The target was a MaoC-like domain-containing protein from Actinomycetes.

Target sequence: MTRTPVTLLPGAQLESRRIGPITQTDIVRFAGAGGDFNPLHHDPDYAIRAGLPGVISMGQMQAGMLAAWVSDLVHIEHLISYSVRFASPLRIGETIDLAGQVDSIDAATAIATLSLHAKSGERVVITGVAQVRITVSH

Starting nanobody, numbered sequentially along the chain: QLQLVESGGGLVQAGGSLRLSCTASGSTDAMGWFRQGPGKEREFVASISGNGDSTYYADSVKGRFTISRDNAKNTLYLQMNSLKSEDTAVYYCAALLGLRPGDSTFHWGKGTRVTVSS

In silico complex, binder last:
């Protein structure tokens, strides 16, 4: 049975989630599952030559974390669109906090727009925008 | 269960003003106003964040309506100025206690009628 869409108001805060610390095993598992063999994800010497302090996660890993979190809050069957912008690499040993808010609703179409982000401390790793179907009546 | 009680509706001439109030029986997060005109779907009017710092308005009411809240009194307000006949509707108070997995509690009041005569 399809779950009822949630009801939202602009200005509501989404319940945050903390994820991490990120491990090398996490990165390798995701890279293998996705077929991403970029040496930035598993070769420390390559990453250092590219100007990074060490190996980094792939952007699709953080995008998936953010999508899974928002889907738990609003129900994945009602997630109409989801887009992200990568702001900085996520590195081994980092912990990220996922957060977001409701920016607007369109009651005529029953769609809300959410702004989302993941931060390591104060550093933004990824931002996102989601459009979700909502319930606008009782 | 959270209770929301609206007041302040009535009959007013076009160009006039009304102030709606909504008292909540307990603490809330975001609160807002919706309205439903005759033969129309319920529509969003305005909302305000839990701490009162951010306000949001439908385009049709921007510049004419002002939402505010007094958290010490658990009361939400809607100041409606320059009223038009298309503002005629039942106005519903709405409150959200929080959004978290498996626990999204949204509450409606019973509504207060606003009639704008030409």
């Amino acid at each position: 049975m399809t779950r009822t869409p949630v009801t939202l108001l602009p200005g509501a805060q989404l319940e945050s989630r903390r994820i991490g610390p990120i491990t090398q095993t996490d990165i390798v598992r995701f890279a293998g599952a996705g077929g991403d063999f970029n040496p930035l994800h598993h070769d420390p010497d390559y990453a250092i030559r590219a100007g990074l302090p060490g190996v980094i996660s792939m952007g699709q890993m953080q995008a998936g974390m953010l999508a899974a979190w928002v889907s738990d809050l609003v129900h994945i069957e009602h997630l109409i669109s989801y887009s992200v912008r990568f702001a900085s690499p996520l590195r081994i040993g980092e912990t990220i906090d996922l957060a977001g808010q409701v920016d607007s609703i369109d009651a005529a179409t029953a769609i809300a727009t959410l702004s989302l982000h993941a931060k390591s401390g104060e550093r933004v790793v990824i931002t996102g925008v989601a459009q979700v179907r909502i319930t606008v009546s009782h | 269960q959270l209770q929301l009680v609206e007041s302040g509706g009535g009959l007013v001439q076009a160009g006039g003003s009304l102030r709606l109030s909504c008292t909540a029986s307990g603490s809330t997060d975001a609160m807002g106003w919706f309205r439903q005109g005759p033969g129309k779907e319920r529509e969003f009017v305005a909302s305000i964040s839990g701490n009162g710092d951010s306000t949001y308005y439908a385009d049709s009411v921007k510049g004419r309506f002002t939402i505010s809240r007094d958290n010490a009194k658990n009361t939400l307000y809607l100041q409606m100025n320059s009223l038009k006949s298309e503002d005629t509707a039942v106005y519903y108070c709405a409150a959200l206690l929080g959004l978290r997995p498996g626990d999204s509690t949204f509450h409606w009041g019973k509504g207060t009628r606003v009639t704008v005569s030409s």

Every structure and binding outcome described here was predicted by computation, not measured.

## Mutant 1: F106L

After F106L, the binder's predicted affinity stayed about level with that of the starting design. Like phenylalanine, leucine lay against target T7 and L9. It added a backbone hydrogen bond to T7, and binder R42 reached target S137, but neither brought a clear benefit. The starting sequence remained the working design.

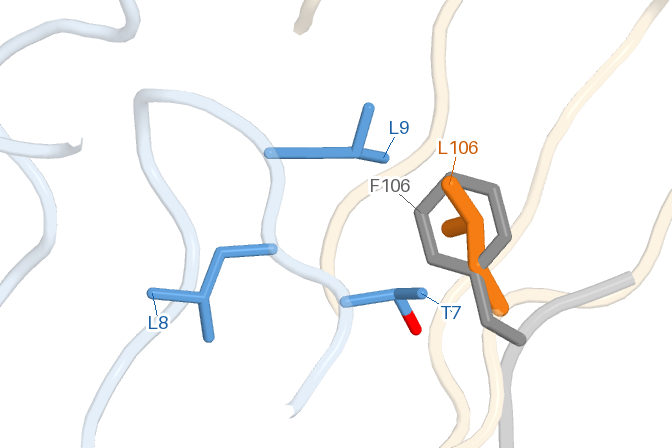
F106L beside target T7, L8 and L9, with the old side chain gray, the new one orange and the target's residues blue. Each close-up shows one of several predicted models, with close polar atoms joined by dashes; only those that persist from model to model count as bonds in the text.

## Mutant 2: L99V

With L99V, predicted binding improved, and the replacement was kept. Leucine had touched target V6 and L8, whereas valine sat against L8 and L14. Both formed a backbone-to-backbone hydrogen bond with target E15. The shorter, β-branched valine favors an extended backbone and may have fitted the two target leucines more neatly.

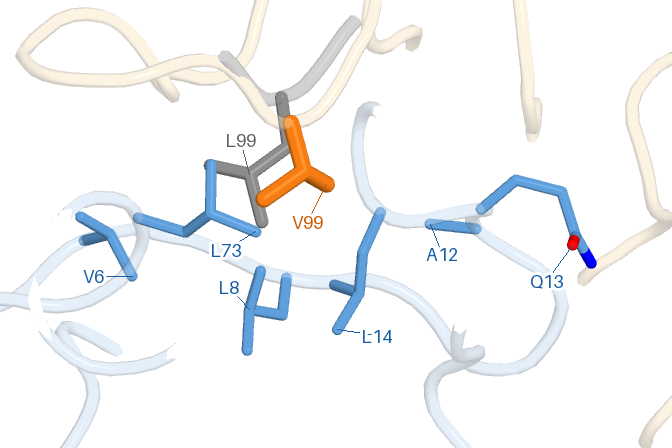
L99V among target V6, L8, L14 and L73.

## Mutant 3: R100N

R100N was predicted to leave the binder far less able to bind, and was discarded. Arginine had rested against target E15; with asparagine, the binder could not be placed reliably. A short, neutral amide probably could not substitute for a long, positive side chain beside that glutamate.

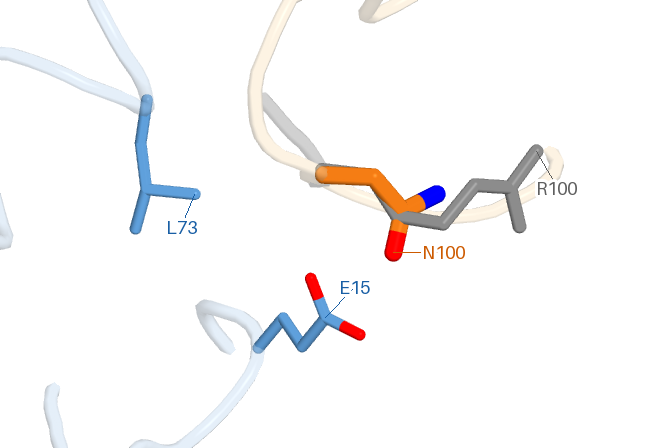
R100N near target E15 and L73.

## Mutant 4: F106E

In the presence of F106E, modelled binding was greatly diminished, so phenylalanine stayed. Glutamate still touched target T7 and made hydrogen bonds to T7 and H138, but it lost the contact with target L9. The polar bonds apparently could not repay the loss of nonpolar packing and the cost of taking a charge out of water.

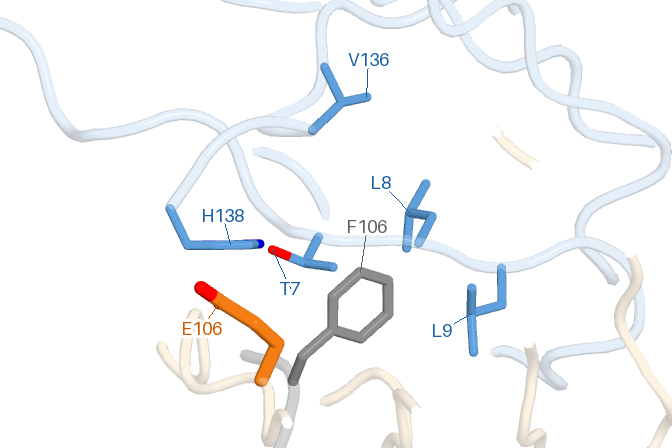
F106E with target T7, L9 and H138.

## Mutant 5: D29Y

Introduced into the working design, D29Y severely impaired predicted binding and was dropped. Aspartate had hydrogen-bonded to the backbone of target Q13, while the mutant gave no dependable model of the complex. The bulky ring may have been unable to reproduce that close polar contact.

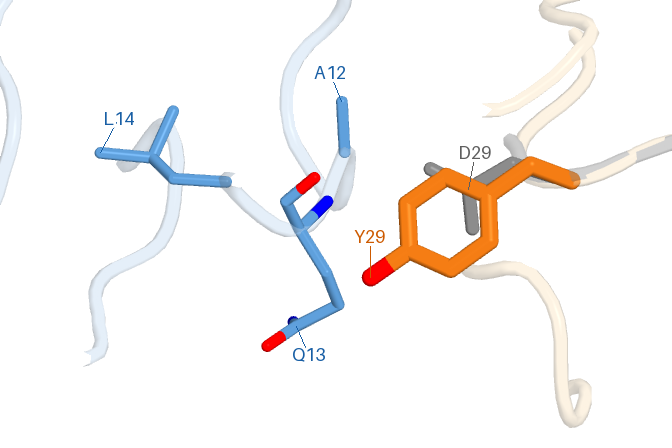
D29Y laid onto the earlier design's pose, beside target A12, Q13 and L14.

## Mutant 6: V99M

Computed binding strength for V99M was far lower than for the working design, which kept valine. Methionine maintained the contacts with target L8 and L14 and extended to L73, but the backbone hydrogen bond with target E15 disappeared. Making room for the longer side chain may have pushed the two backbones apart.

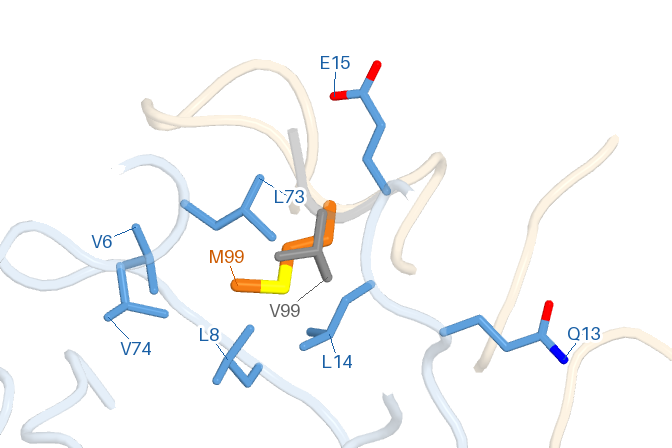
V99M among target L8, L14, E15 and L73.

## Mutant 7: S47E

After S47E, the binder showed a large loss in predicted affinity, and serine was retained. Serine had touched target L9 and hydrogen-bonded to the backbone of P10. No trustworthy arrangement emerged for glutamate, which was plausibly too large and too highly charged to settle beside these nonpolar residues.

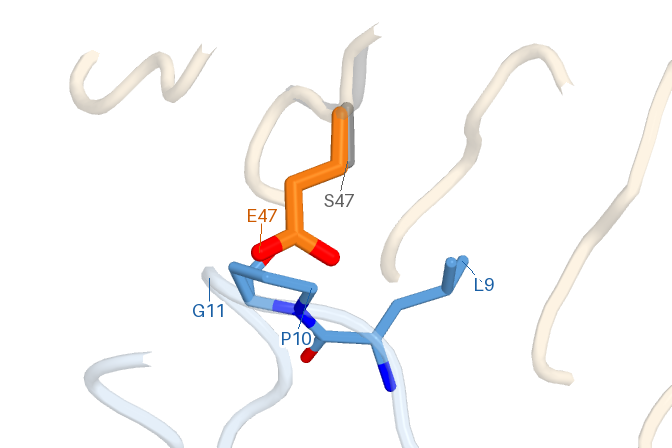
S47E superimposed on the earlier design's pose, with target L9, P10 and G11.

## Mutant 8: S47R

With S47R, predicted binding fell steeply, and serine again stayed. Its contacts with target L9 and P10 gave way to an uncertain placement of the binder. Since opposite charges had both fared badly, the likely problem was bulk or burial of a charge of either sign.

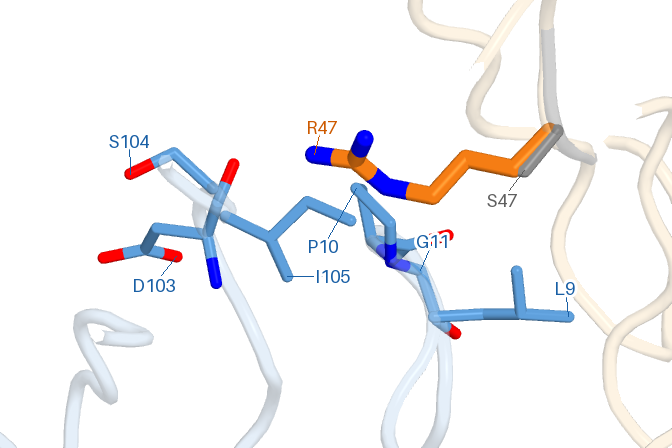
S47R laid onto the earlier design's pose, near target L9, P10, G11 and I105.

## Mutant 9: L96F+V99L+G102E+F106Y

L96F+V99L+G102E+F106Y was predicted to leave the binder much less able to bind, and was set aside. Binder L96, V99 and F106 had together covered target T7, L8, L9 and L14, while G102 had only grazed target D72 and H75. The mutant could not be positioned with confidence. It undid the favorable valine and may have crowded the interface, but no single replacement could be blamed.

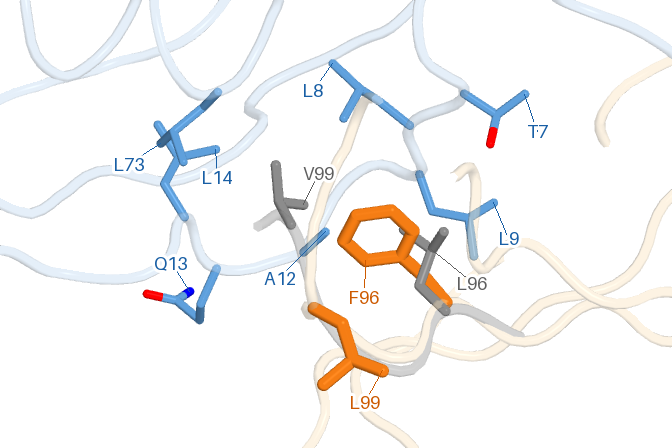
V99L+L96F overlaid on the earlier design's pose, with target T7, L8, L9 and L14.

## Mutant 10: L96Q+G98V+P101R+F106L

In the presence of L96Q+G98V+P101R+F106L, modelled binding was enhanced, and all four replacements entered the working design. Q96 preserved leucine's packing against target L8 and L9, reached A12, and hydrogen-bonded to the backbone of T7 and L9. V98 met target Q13 and E15, where glycine had made no lasting contact. R101 only brushed target D72 and L73, on which proline had rested, and L106 held target T7 but not L9.

Elsewhere, binder D29, A30 and R42 gained packing with target Q13, G11 and H138, respectively, and binder F44 lost target I105. The new hydrogen bonds and wider coverage plausibly outweighed the losses, although the gain could be credited only to the set.

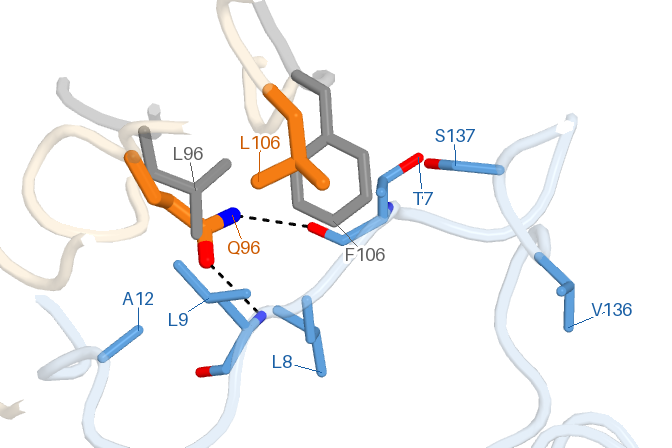
L96Q+F106L beside target T7, L8, L9 and A12.

## Mutant 11: G32V+S47M+G50Q+G102R

Swapped into the working design, G32V+S47M+G50Q+G102R sharply weakened predicted binding and was rejected. The three glycines had lightly touched the target, G32 at L9, G50 at G11 and G102 around D72, while S47 had bonded to the target P10 backbone. No reliable complex was obtained. Every replacement added bulk close to the target, suggesting crowding without locating it.

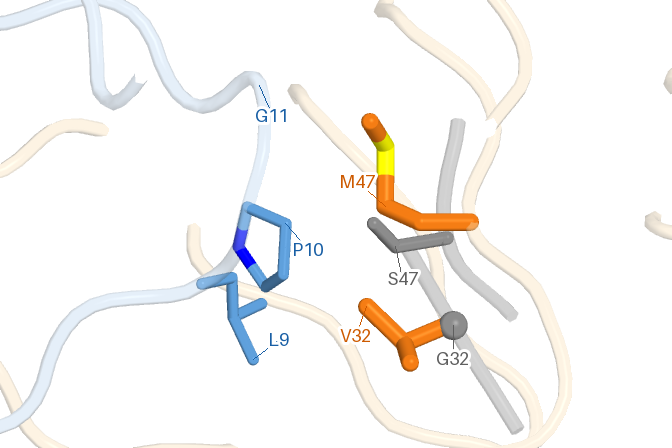
S47M+G32V with target L9, P10 and G11.

## Mutant 12: S49N+N51S+Q96N+D103R

Computed binding strength for S49N+N51S+Q96N+D103R was lower than for the working design, which stood unchanged. Binder position 49 still touched target G11, and positions 51 and 103 made no persistent contact before or after. N96 kept the hydrogen bonds to the target backbone but lost target L8, while binder L106 gained target L9. The shorter amide at 96 was a possible cause, though it was not tested alone.

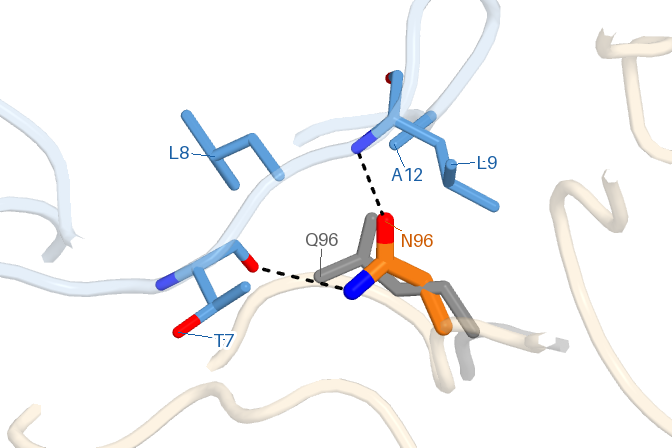
Q96N beside target T7, L8, L9 and A12.

## Mutant 13: S49N

After S49N alone, predicted affinity roughly matched that of the working design, and serine was kept. Both side chains lay against target G11. This tolerance suggested that the preceding loss involved one or more of the other three replacements.

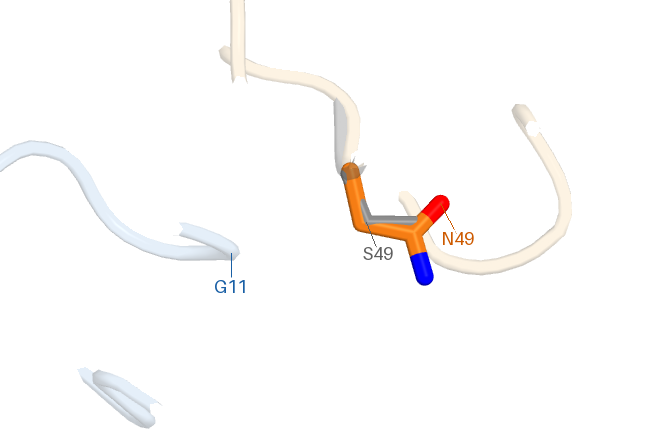
S49N next to target G11.

## Mutant 14: L106I

With L106I, predicted binding improved, and the mutant became the working design. Leucine had touched only target T7, whereas isoleucine also reached L9, and binder S104 gained hydrogen bonds to T7. Binder S47, Q96 and V99 lost packing with target L9, A12 and Q13, respectively. Moving the branch nearer the backbone may have seated this end of the loop better against T7.

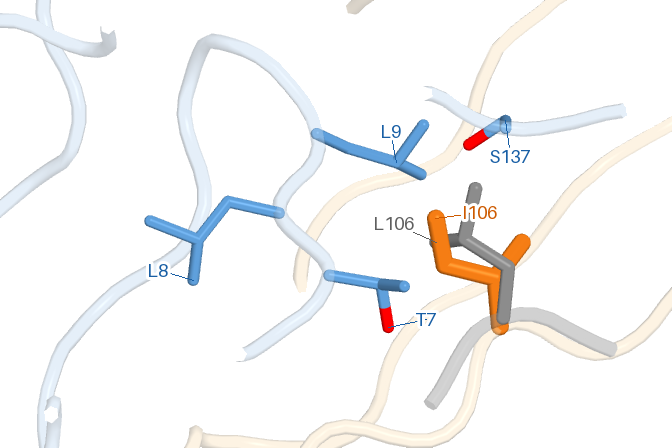
L106I with target T7, L8, L9 and S137.

## Mutant 15: D29A+M31F+V98A+V99Q

D29A+M31F+V98A+V99Q was predicted to make a far weaker binder, and was not adopted. A29 lost aspartate's hold on target Q13, F31 lost methionine's faint contact with target L9, and A98 merely skimmed the target Q13–E15 stretch that valine had covered. Q99 preserved valine's contacts and added a hydrogen bond to the target L73 backbone, but binder S104 lost hydrogen bonds to target T7. The scattered losses probably added up.

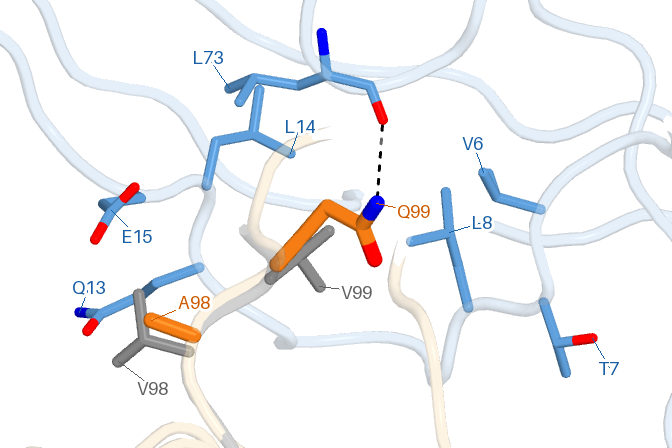
V99Q+V98A among target L8, Q13, L14, E15 and L73.

## Mutant 16: D29S+A30H+G32W+V98Y

In the presence of D29S+A30H+G32W+V98Y, modelled binding was much reduced, and the working design was retained. Binder A30 had fitted against target L9, G11 and A12, with G32 just reaching L9, while binder D29 and V98 had engaged the target Q13–E15 stretch. The mutant's placement was unresolved. Three new rings may have overfilled these sites, though their effects could not be separated from the loss of aspartate.

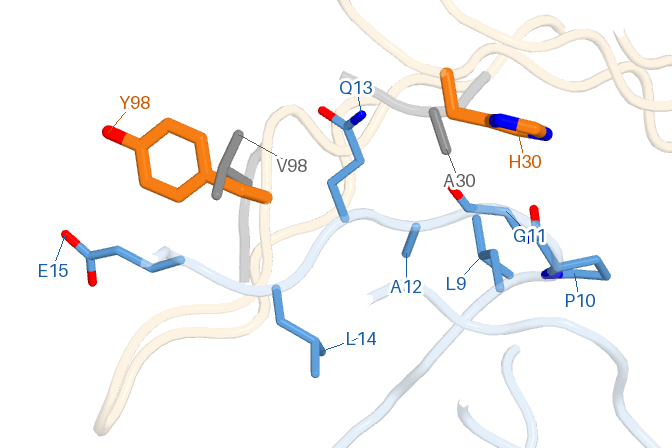
A30H+V98Y near target L9, G11, A12, Q13 and E15.

## The final design

The best design was mutant 14, which carried L96Q+G98V+L99V+P101R+F106I relative to the starting nanobody and was predicted to bind far better, with a confidently modelled interface.

Final sequence: QLQLVESGGGLVQAGGSLRLSCTASGSTDAMGWFRQGPGKEREFVASISGNGDSTYYADSVKGRFTISRDNAKNTLYLQMNSLKSEDTAVYYCAAQLVVRRGDSTIHWGKGTRVTVSS

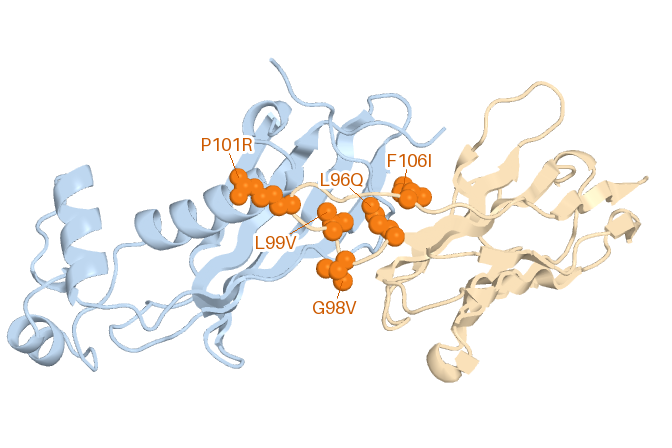
The whole final complex, with the target pale blue, the binder pale orange and the side chains that differ from the start as orange spheres.

The predictions favored a binder that followed the target's V6–E15 loop, bonding to its backbone while covering its leucines. Compact, β-branched side chains suited binder positions 99 and 106, with valine against target L8 and L14 and isoleucine against T7 and L9. Glutamine at 96 and valine at 98, supported only as part of a set, added hydrogen bonds and packing. Small polar residues at 29, 47 and 104 bonded to the target backbone, and arginine at 100 formed a salt bridge with target E15. Binder F34, F44 and Y56, never varied, gave aromatic cover to target L9–G11.

The predictions disfavored large charged residues at binder position 47, glutamate at 106, tyrosine at 29, methionine at 99 and asparagine at 100, as well as combinations that enlarged the small residues at 30, 32 and 50. Extra contacts were no guarantee of better predicted binding when they came at the cost of a backbone hydrogen bond or a close nonpolar fit.